# An antibody Fv against ribosomal protein uL24, mutation by mutation

Let's begin with our starting design, an antibody Fv set against uL24, a protein of the bacterial large ribosomal subunit.

Here is the target: MAEQTKYQVKCKLVKGDEVVVLTGKSKGETGKIDRVSRKSGKVYVGGVNLAKRHTRPGTTSEEGGILDKAMPLDISNVALVDPKTKKPTRVGYKLQDGKKVRFAKASGTVLS

And here is the starting design: VH: QVQLQQSGADLVRPGASVKLSCTASGFTISLSIIHWVKQRPEQGLEWIGRIFQVAGDIKYAPKFQDKATLTADTSSNTAYLQLSSLTSEDTAVYYCGRSEFFKSWGQGTTLTVSS VL: DIVMTQSQKLMSTSVGDRVSITCKASQIVKDDLAWYQQKPGQSPKPLIYLASNRHTGVPDRFTGSGSGTDFTLTINNVQSDDLADYFCLQAYSDPPTFGAGTKLELK

The predicted pose of the binder on its target:
Amino acid sequence: MAEQTKYQVKCKLVKGDEVVVLTGKSKGETGKIDRVSRKSGKVYVGGVNLAKRHTRPGTTSEEGGILDKAMPLDISNVALVDPKTKKPTRVGYKLQDGKKVRFAKASGTVLS
Amino acid sequence: QVQLQQSGADLVRPGASVKLSCTASGFTISLSIIHWVKQRPEQGLEWIGRIFQVAGDIKYAPKFQDKATLTADTSSNTAYLQLSSLTSEDTAVYYCGRSEFFKSWGQGTTLTVSS
Amino acid sequence: DIVMTQSQKLMSTSVGDRVSITCKASQIVKDDLAWYQQKPGQSPKPLIYLASNRHTGVPDRFTGSGSGTDFTLTINNVQSDDLADYFCLQAYSDPPTFGAGTKLELK
């Protein structure tokens, strides 16, 4: 059972990472991460898991009306797409020029 | 620009096999759910199956379990529908579609099975 | 298998009219319902997903409504370009199944 209290979810994904959704209603969708919420264990992926929301002018949108909003996905439901192999991969850390960098474990490709 | 480009029309004899192709541009096919659908004027649209290669998820409609084989090739970014033991009932237009709700459709491949 | 029933096979209309096309599932499919438009010689074009969400590029005059078993596609201010076949699809339970379609034509 996942920890449900104060722990931040450990997450190696960052904004800009290309991910694929492996399960749920958005299964088989890909996109770039817009935002990671480590406190809630959620990610927001561009163009994925959209829902319609009513908005008013001057709140979150200048135009108001019905807009598509990206809804959060559980971090465990997505995987990073290895930029070299184009397959799902886990993320690791290694030293490059004395700096800790992320890399795609499947190909060894350094991630920014 | 997301596109699915299907192979051209094919004329085949009963008893043969055929392999129809669906090539993706603008996305990686192995990272997507790819569906196949059969359309005949009198029978409407029938779902054949789907493949989501990276999750190892291949599913067939029971009617097509022994007729169809779905594969995908990441290097050519192409999904395939193989149909075996062809009969006149297999004469139809075949579509590939992307995602759970068919957000993109190929242009269709007309298959004619005739003696 | 879940049977998707479109009770009207053919509907006659005029430009400017409001038309409602219905689709009924034989079992609950929640909101996992989509609508497609198909013209002769063309592949289906997506209109609506998840019962009410419009696909990108679909005009506002197309609206989807309903949940559970009873679903409606409404076309307001029908244009001549809207004359086509319309199909529903449930994606709640395998195998996904399509309605037989409703043809929309001019009076």

I'll call the heavy chain HC and the light chain LC, numbering each sequentially. Residues without a chain label are the target's. Plausible as they may look, all the structures and binding effects I describe are computed, and none is measured.

HC L31, in CDR-H1, lies against a largely nonpolar patch of V20, T30, V81 and P88, while HC I33 rests on K27 and G28. From CDR-H2, HC F52 covers V20, L22, K27 and G28, and HC V54 leans on P88. Salt bridges join HC D57 to K27, HC K103 to E29, and LC D31 and LC D32 to K25. LC N53 sits against K52.

Each variant is built on the best design so far, which I call the template, and is compared with it.

## LC L50→F

If we apply LC L50→F, predicted binding stays about flat. The leucine, in CDR-L2, only grazes K25, whereas the larger aromatic ring settles on A51. The pose shifts, though, and HC K103 loses its salt bridge to E29. Perhaps the gain and the loss cancel, and we keep the leucine.

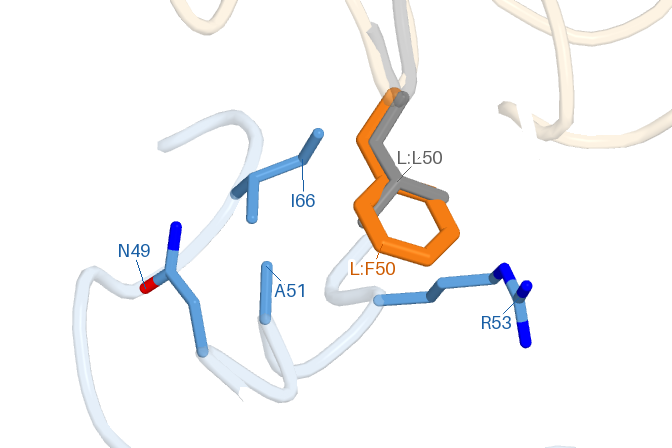
LC L50→F near N49, A51, R53 and I66, with the old binder laid onto the new pose, the old side chain in gray, the new one in orange and target residues in blue. Here and below, any dashes link polar atoms that lie close in one sampled model; a bond that most other predictions lack is treated as absent in the text.

## LC R54→P

Per the model, LC R54→P probably leaves recognition of the target intact. Arginine and proline both just brush K52. Removing a charge and constraining the backbone makes so little difference that I take this CDR-L2 position to be peripheral. The template stands.

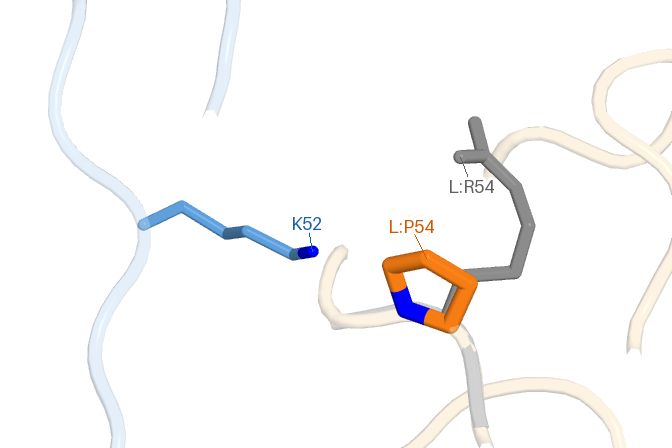
LC R54→P beside K52.

## HC S32→R

In this binder, HC S32→R sharply reduces predicted binding. The serine lightly touches G28 from between HC L31 and HC I33, and with arginine there, no reliable pose emerges. I suspect that a long, charged side chain cannot fit where CDR-H1 comes so close to the target. Serine stays.

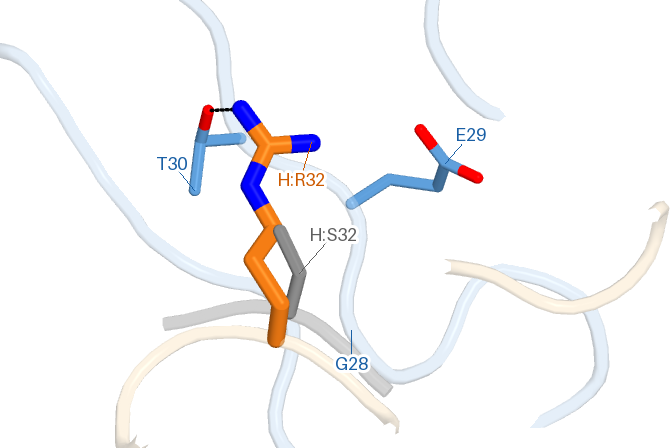
HC S32→R with G28, E29 and T30.

## HC I33→F

Here's my read on HC I33→F: probably a large loss in predicted affinity. Isoleucine fits against K27 and G28, but the phenylalanine variant cannot be placed with confidence. Glycine has no side chain, so its partner lies almost on the backbone, and a rigid ring may be too bulky for that. We stay with isoleucine.

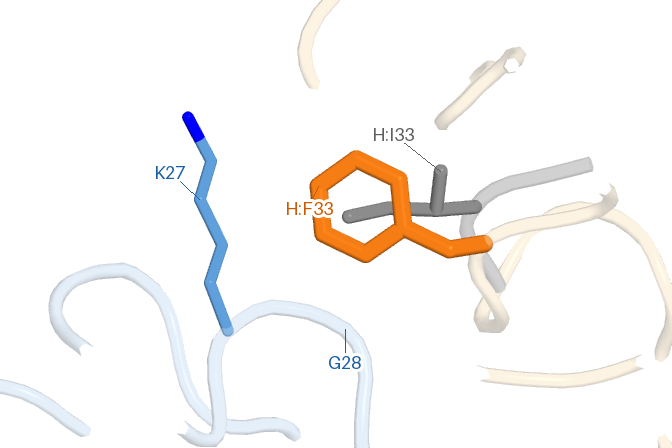
HC I33→F with K27 and G28.

## HC S99→D and LC R54→K

For this binder, HC S99→D with LC R54→K is predicted to hinder binding severely. The serine, in CDR-H3, skims E29, the arginine skims K52, and the variant has no dependable pose. An aspartate beside a glutamate invites repulsion, and LC position 54 tolerates even proline, so I lean toward the aspartate as the cause. The pair cannot prove that, and neither mutation is kept.

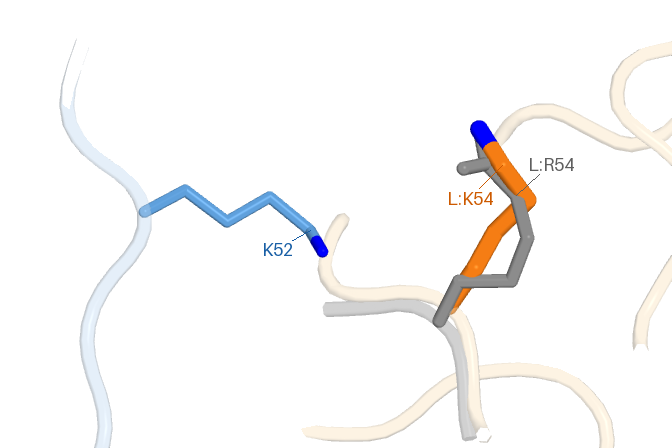
LC R54→K near K52, with the variant laid onto the earlier design's pose.

## HC T28→Q and HC S32→N

The computed binding call for HC T28→Q with HC S32→N is a large loss. These small CDR-H1 residues make only glancing contact, with K86 and G28 respectively. With longer amides in their place, the model finds no convincing arrangement. Crowding at HC position 32 would echo the arginine result, but the glutamine could also contribute. The template is unchanged.

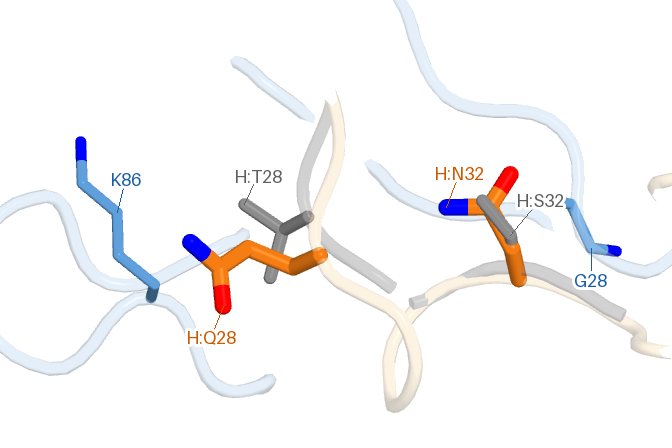
HC T28→Q and HC S32→N with K86 and G28.

## HC L31→E

If we apply HC L31→E, predicted binding goes down steeply. Leucine nestles among V20, T30, V81 and P88, and glutamate gives no trustworthy pose. A carboxylate pays heavily for leaving water, and this patch probably offers little in return, even with lysines in the neighboring loop. Leucine remains.

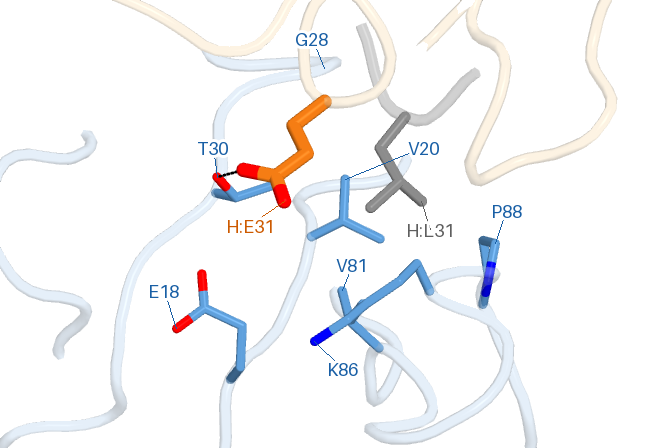
HC L31→E among E18, V20, G28, T30, V81, K86 and P88.

## HC T28→S

Per the model, HC T28→S probably impairs recognition, by a clear but smaller margin. We remove just a methyl group from a residue that hardly reaches K86, yet the pose becomes uncertain. The contacts don't explain this, although threonine's branching might help shape CDR-H1. We keep it.

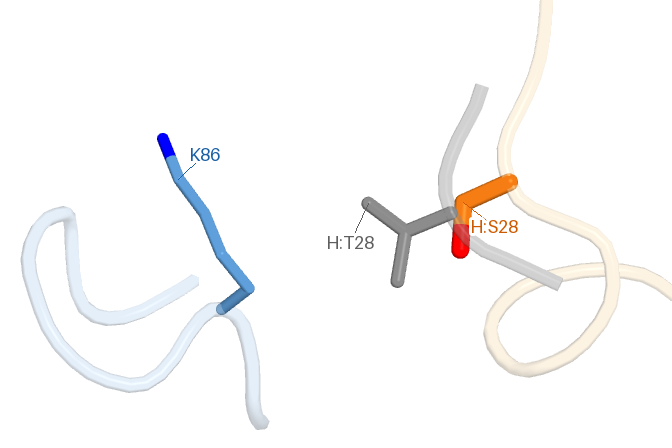
HC T28→S beside K86.

## HC L31→G and LC S52→A

In this binder, HC L31→G with LC S52→A greatly reduces predicted binding. The LC serine has no lasting contact with the target, while glycine removes the whole side chain covering the V20 and V81 patch. No firm pose results. Lost hydrophobic packing is the likelier cause, though the mutations aren't separated, and both are dropped.

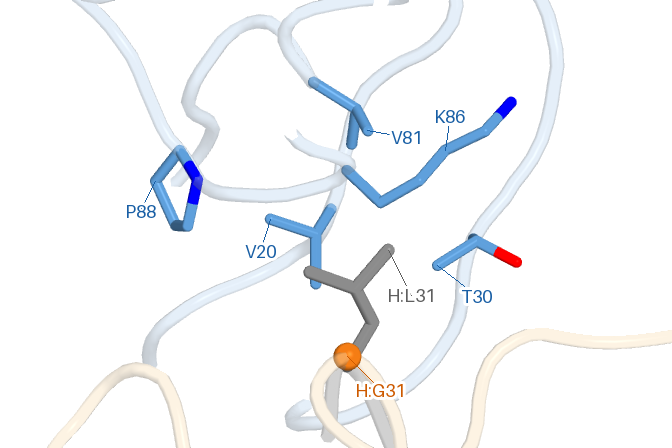
HC L31→G with V20, T30, V81, K86 and P88, the variant laid onto the earlier design's pose.

## HC S30→G and HC E100→K

Here's my read on HC S30→G with HC E100→K: probably a gain in predicted affinity. HC position 30 makes no steady contact before or after, and HC position 100, in CDR-H3, only grazes K25 either way. So the contacts offer no explanation, and simple charge matching would even favor the old glutamate. Glycine may let CDR-H1 relax, but I can't credit either mutation alone. This variant becomes the template.

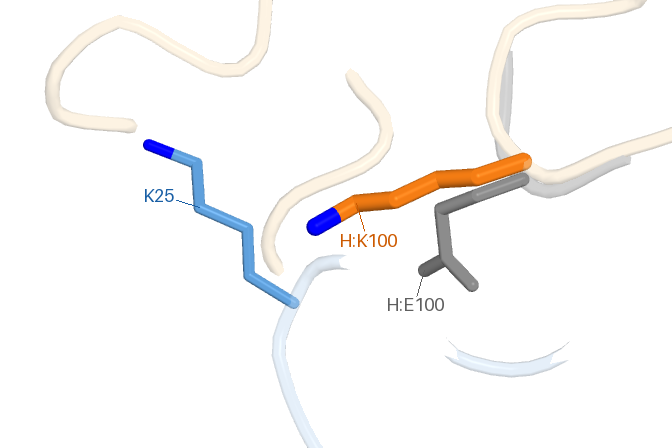
HC E100→K beside K25.

## HC V54→A

For this binder, HC V54→A is predicted to help binding. Alanine keeps the contact that valine makes with P88. Further along CDR-H2, HC D57 now lies against K27 as well as forming its salt bridge. My inference is that the smaller side chain lets the loop sit closer. We carry the alanine into the template.

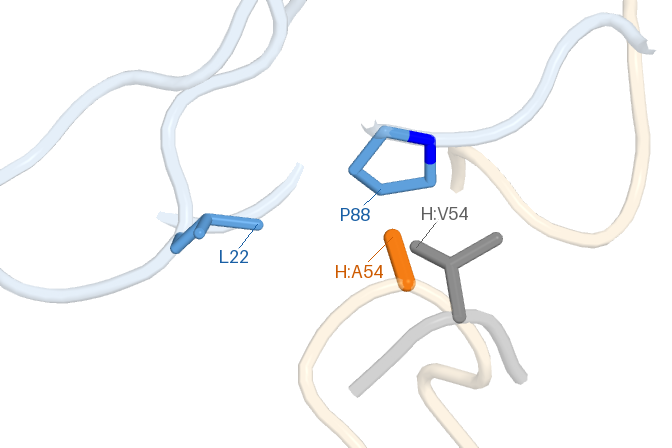
HC V54→A with L22 and P88.

## HC L31→R and HC F52→R

The computed binding call for HC L31→R with HC F52→R is a heavy loss. In this template the leucine reaches K86 as well as its original patch, and the phenylalanine spans V20, L22, K27 and G28. With two arginines, the model cannot settle on a pose. Both put positive charge on nonpolar surface flanked by lysines, so either could be responsible. We keep neither.

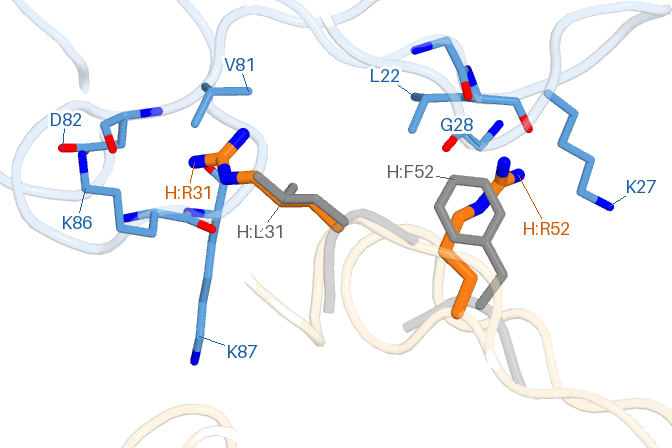
HC L31→R and HC F52→R near L22, K27, V81 and K86, with the variant laid onto the earlier design's pose.

## HC S32→A and HC I33→V

If we apply HC S32→A with HC I33→V, predicted binding stays roughly level. Alanine brushes G28 just as serine does. Valine holds on to K27 but no longer reaches G28, and HC D57 loses its packing against K27. Small side chains seem acceptable here, unlike the bulkier ones we have seen, but they bring no gain and the template stands.

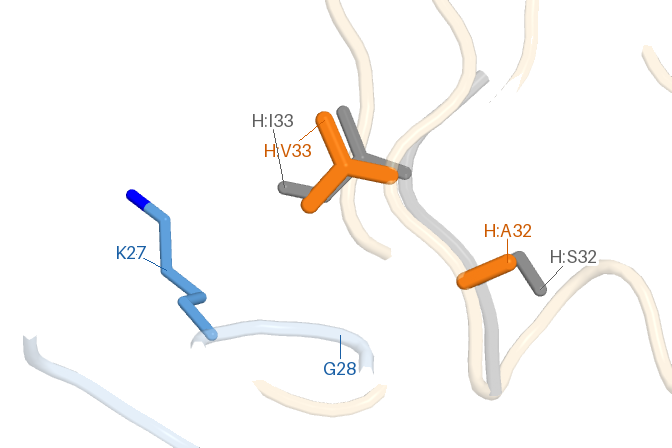
HC I33→V and HC S32→A with K27 and G28.

## HC S32→A and HC F102→I

Per the model, HC S32→A with HC F102→I probably leaves recognition intact. The alanine again just touches G28, and neither residue at HC position 102, in CDR-H3, engages the target steadily. HC D57 again loses its packing on K27 at no evident cost, so that contact may not be what explains the gain from HC V54→A. Neither mutation goes forward.

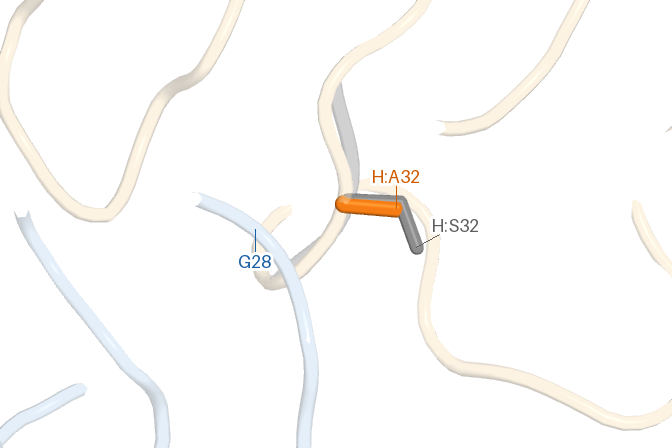
HC S32→A beside G28.

## HC F52→N and HC D57→T

In this binder, HC F52→N with HC D57→T reduces predicted binding drastically, and no credible pose remains. Asparagine is too small and polar to replace a ring lying across V20 and L22, and threonine has no charge to pair with K27. Both old residues touch that lysine, so the variant probably gives up two kinds of grip on it at once. I can't divide the blame, and we discard the pair.

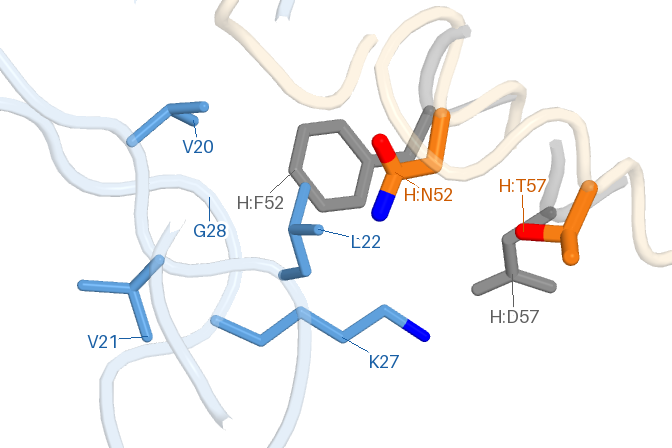
HC F52→N and HC D57→T near V20, L22, K27 and G28, with the variant laid onto the earlier design's pose.

## HC L31→E and HC S32→L

Here's my read on HC L31→E with HC S32→L: probably a major loss in predicted affinity. The leucine leaves the V20 and V81 patch, a new one replaces the serine by G28, and the complex has no well-defined pose. The glutamate is very damaging alone in the earlier template, so we learn little about the new leucine, except that it offers no rescue. The template holds.

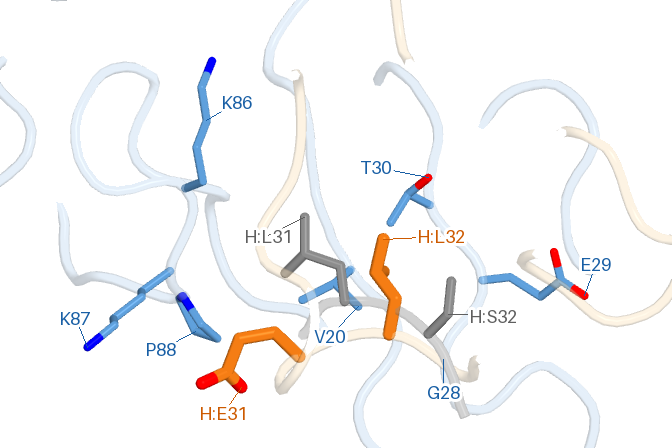
HC L31→E and HC S32→L with V20, G28, T30, K86 and P88.

## HC F52→Y and HC A55→R

For this binder, HC F52→Y with HC A55→R is predicted to hinder binding badly, leaving the placement unresolved. Tyrosine keeps the ring but adds a hydroxyl that may find no partner around V20 and L22. Arginine brings bulk and charge where alanine only just meets L22. Either could disrupt CDR-H2, and neither is adopted.

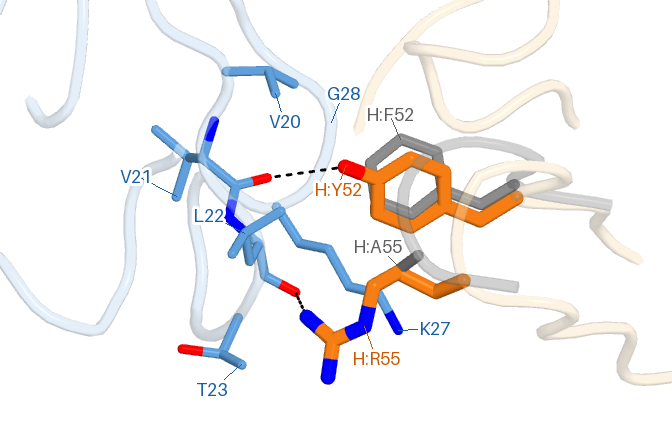
HC F52→Y and HC A55→R with V20, L22, T23, K27 and G28.

## What this target wants

The best design carries HC S30→G, HC V54→A and HC E100→K, and its predicted binding is far better than that of the start.

Here is its sequence: VH: QVQLQQSGADLVRPGASVKLSCTASGFTIGLSIIHWVKQRPEQGLEWIGRIFQAAGDIKYAPKFQDKATLTADTSSNTAYLQLSSLTSEDTAVYYCGRSKFFKSWGQGTTLTVSS VL: DIVMTQSQKLMSTSVGDRVSITCKASQIVKDDLAWYQQKPGQSPKPLIYLASNRHTGVPDRFTGSGSGTDFTLTINNVQSDDLADYFCLQAYSDPPTFGAGTKLELK

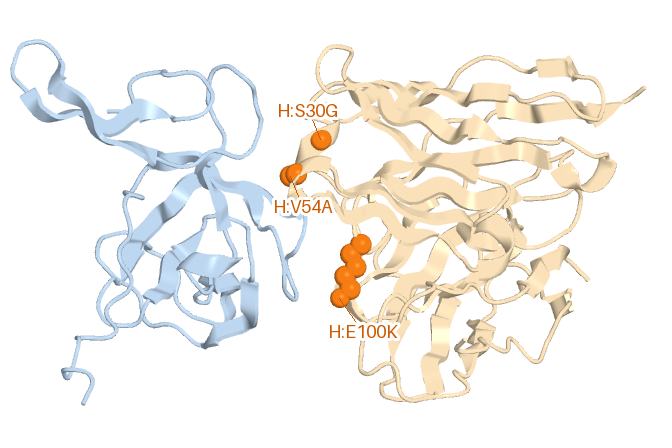
The whole final complex, with the target in pale blue, the binder in pale orange and the side chains that differ from the start as orange spheres.

The model is moderately confident in this interface, which rests on CDR-H1 and CDR-H2, with framework residue HC T74 against K87. The starting salt bridges to K25 and E29 no longer feature among the main contacts, and HC R50 sits near K27, a like-charge pairing that no variant tests.

The predictions favor hydrophobic cover for the strand residues V20 and V81 and the loop residues L22 and P88. That means leucine at HC 31 and phenylalanine at HC 52, though the latter is only ever changed in pairs. For K27, they favor a compact aliphatic side chain at HC 33, isoleucine or valine, along with the aspartate already at HC 57.

They also favor small residues where the loops come close: serine or alanine at HC 32, by G28, and alanine at HC 54, on P88. Keep threonine at HC 28, and take glycine at HC 30 and lysine at HC 100 as a pair. Avoid charging or stripping the side chains on the nonpolar patch, avoid bulk near G28, and be wary of an acid beside E29.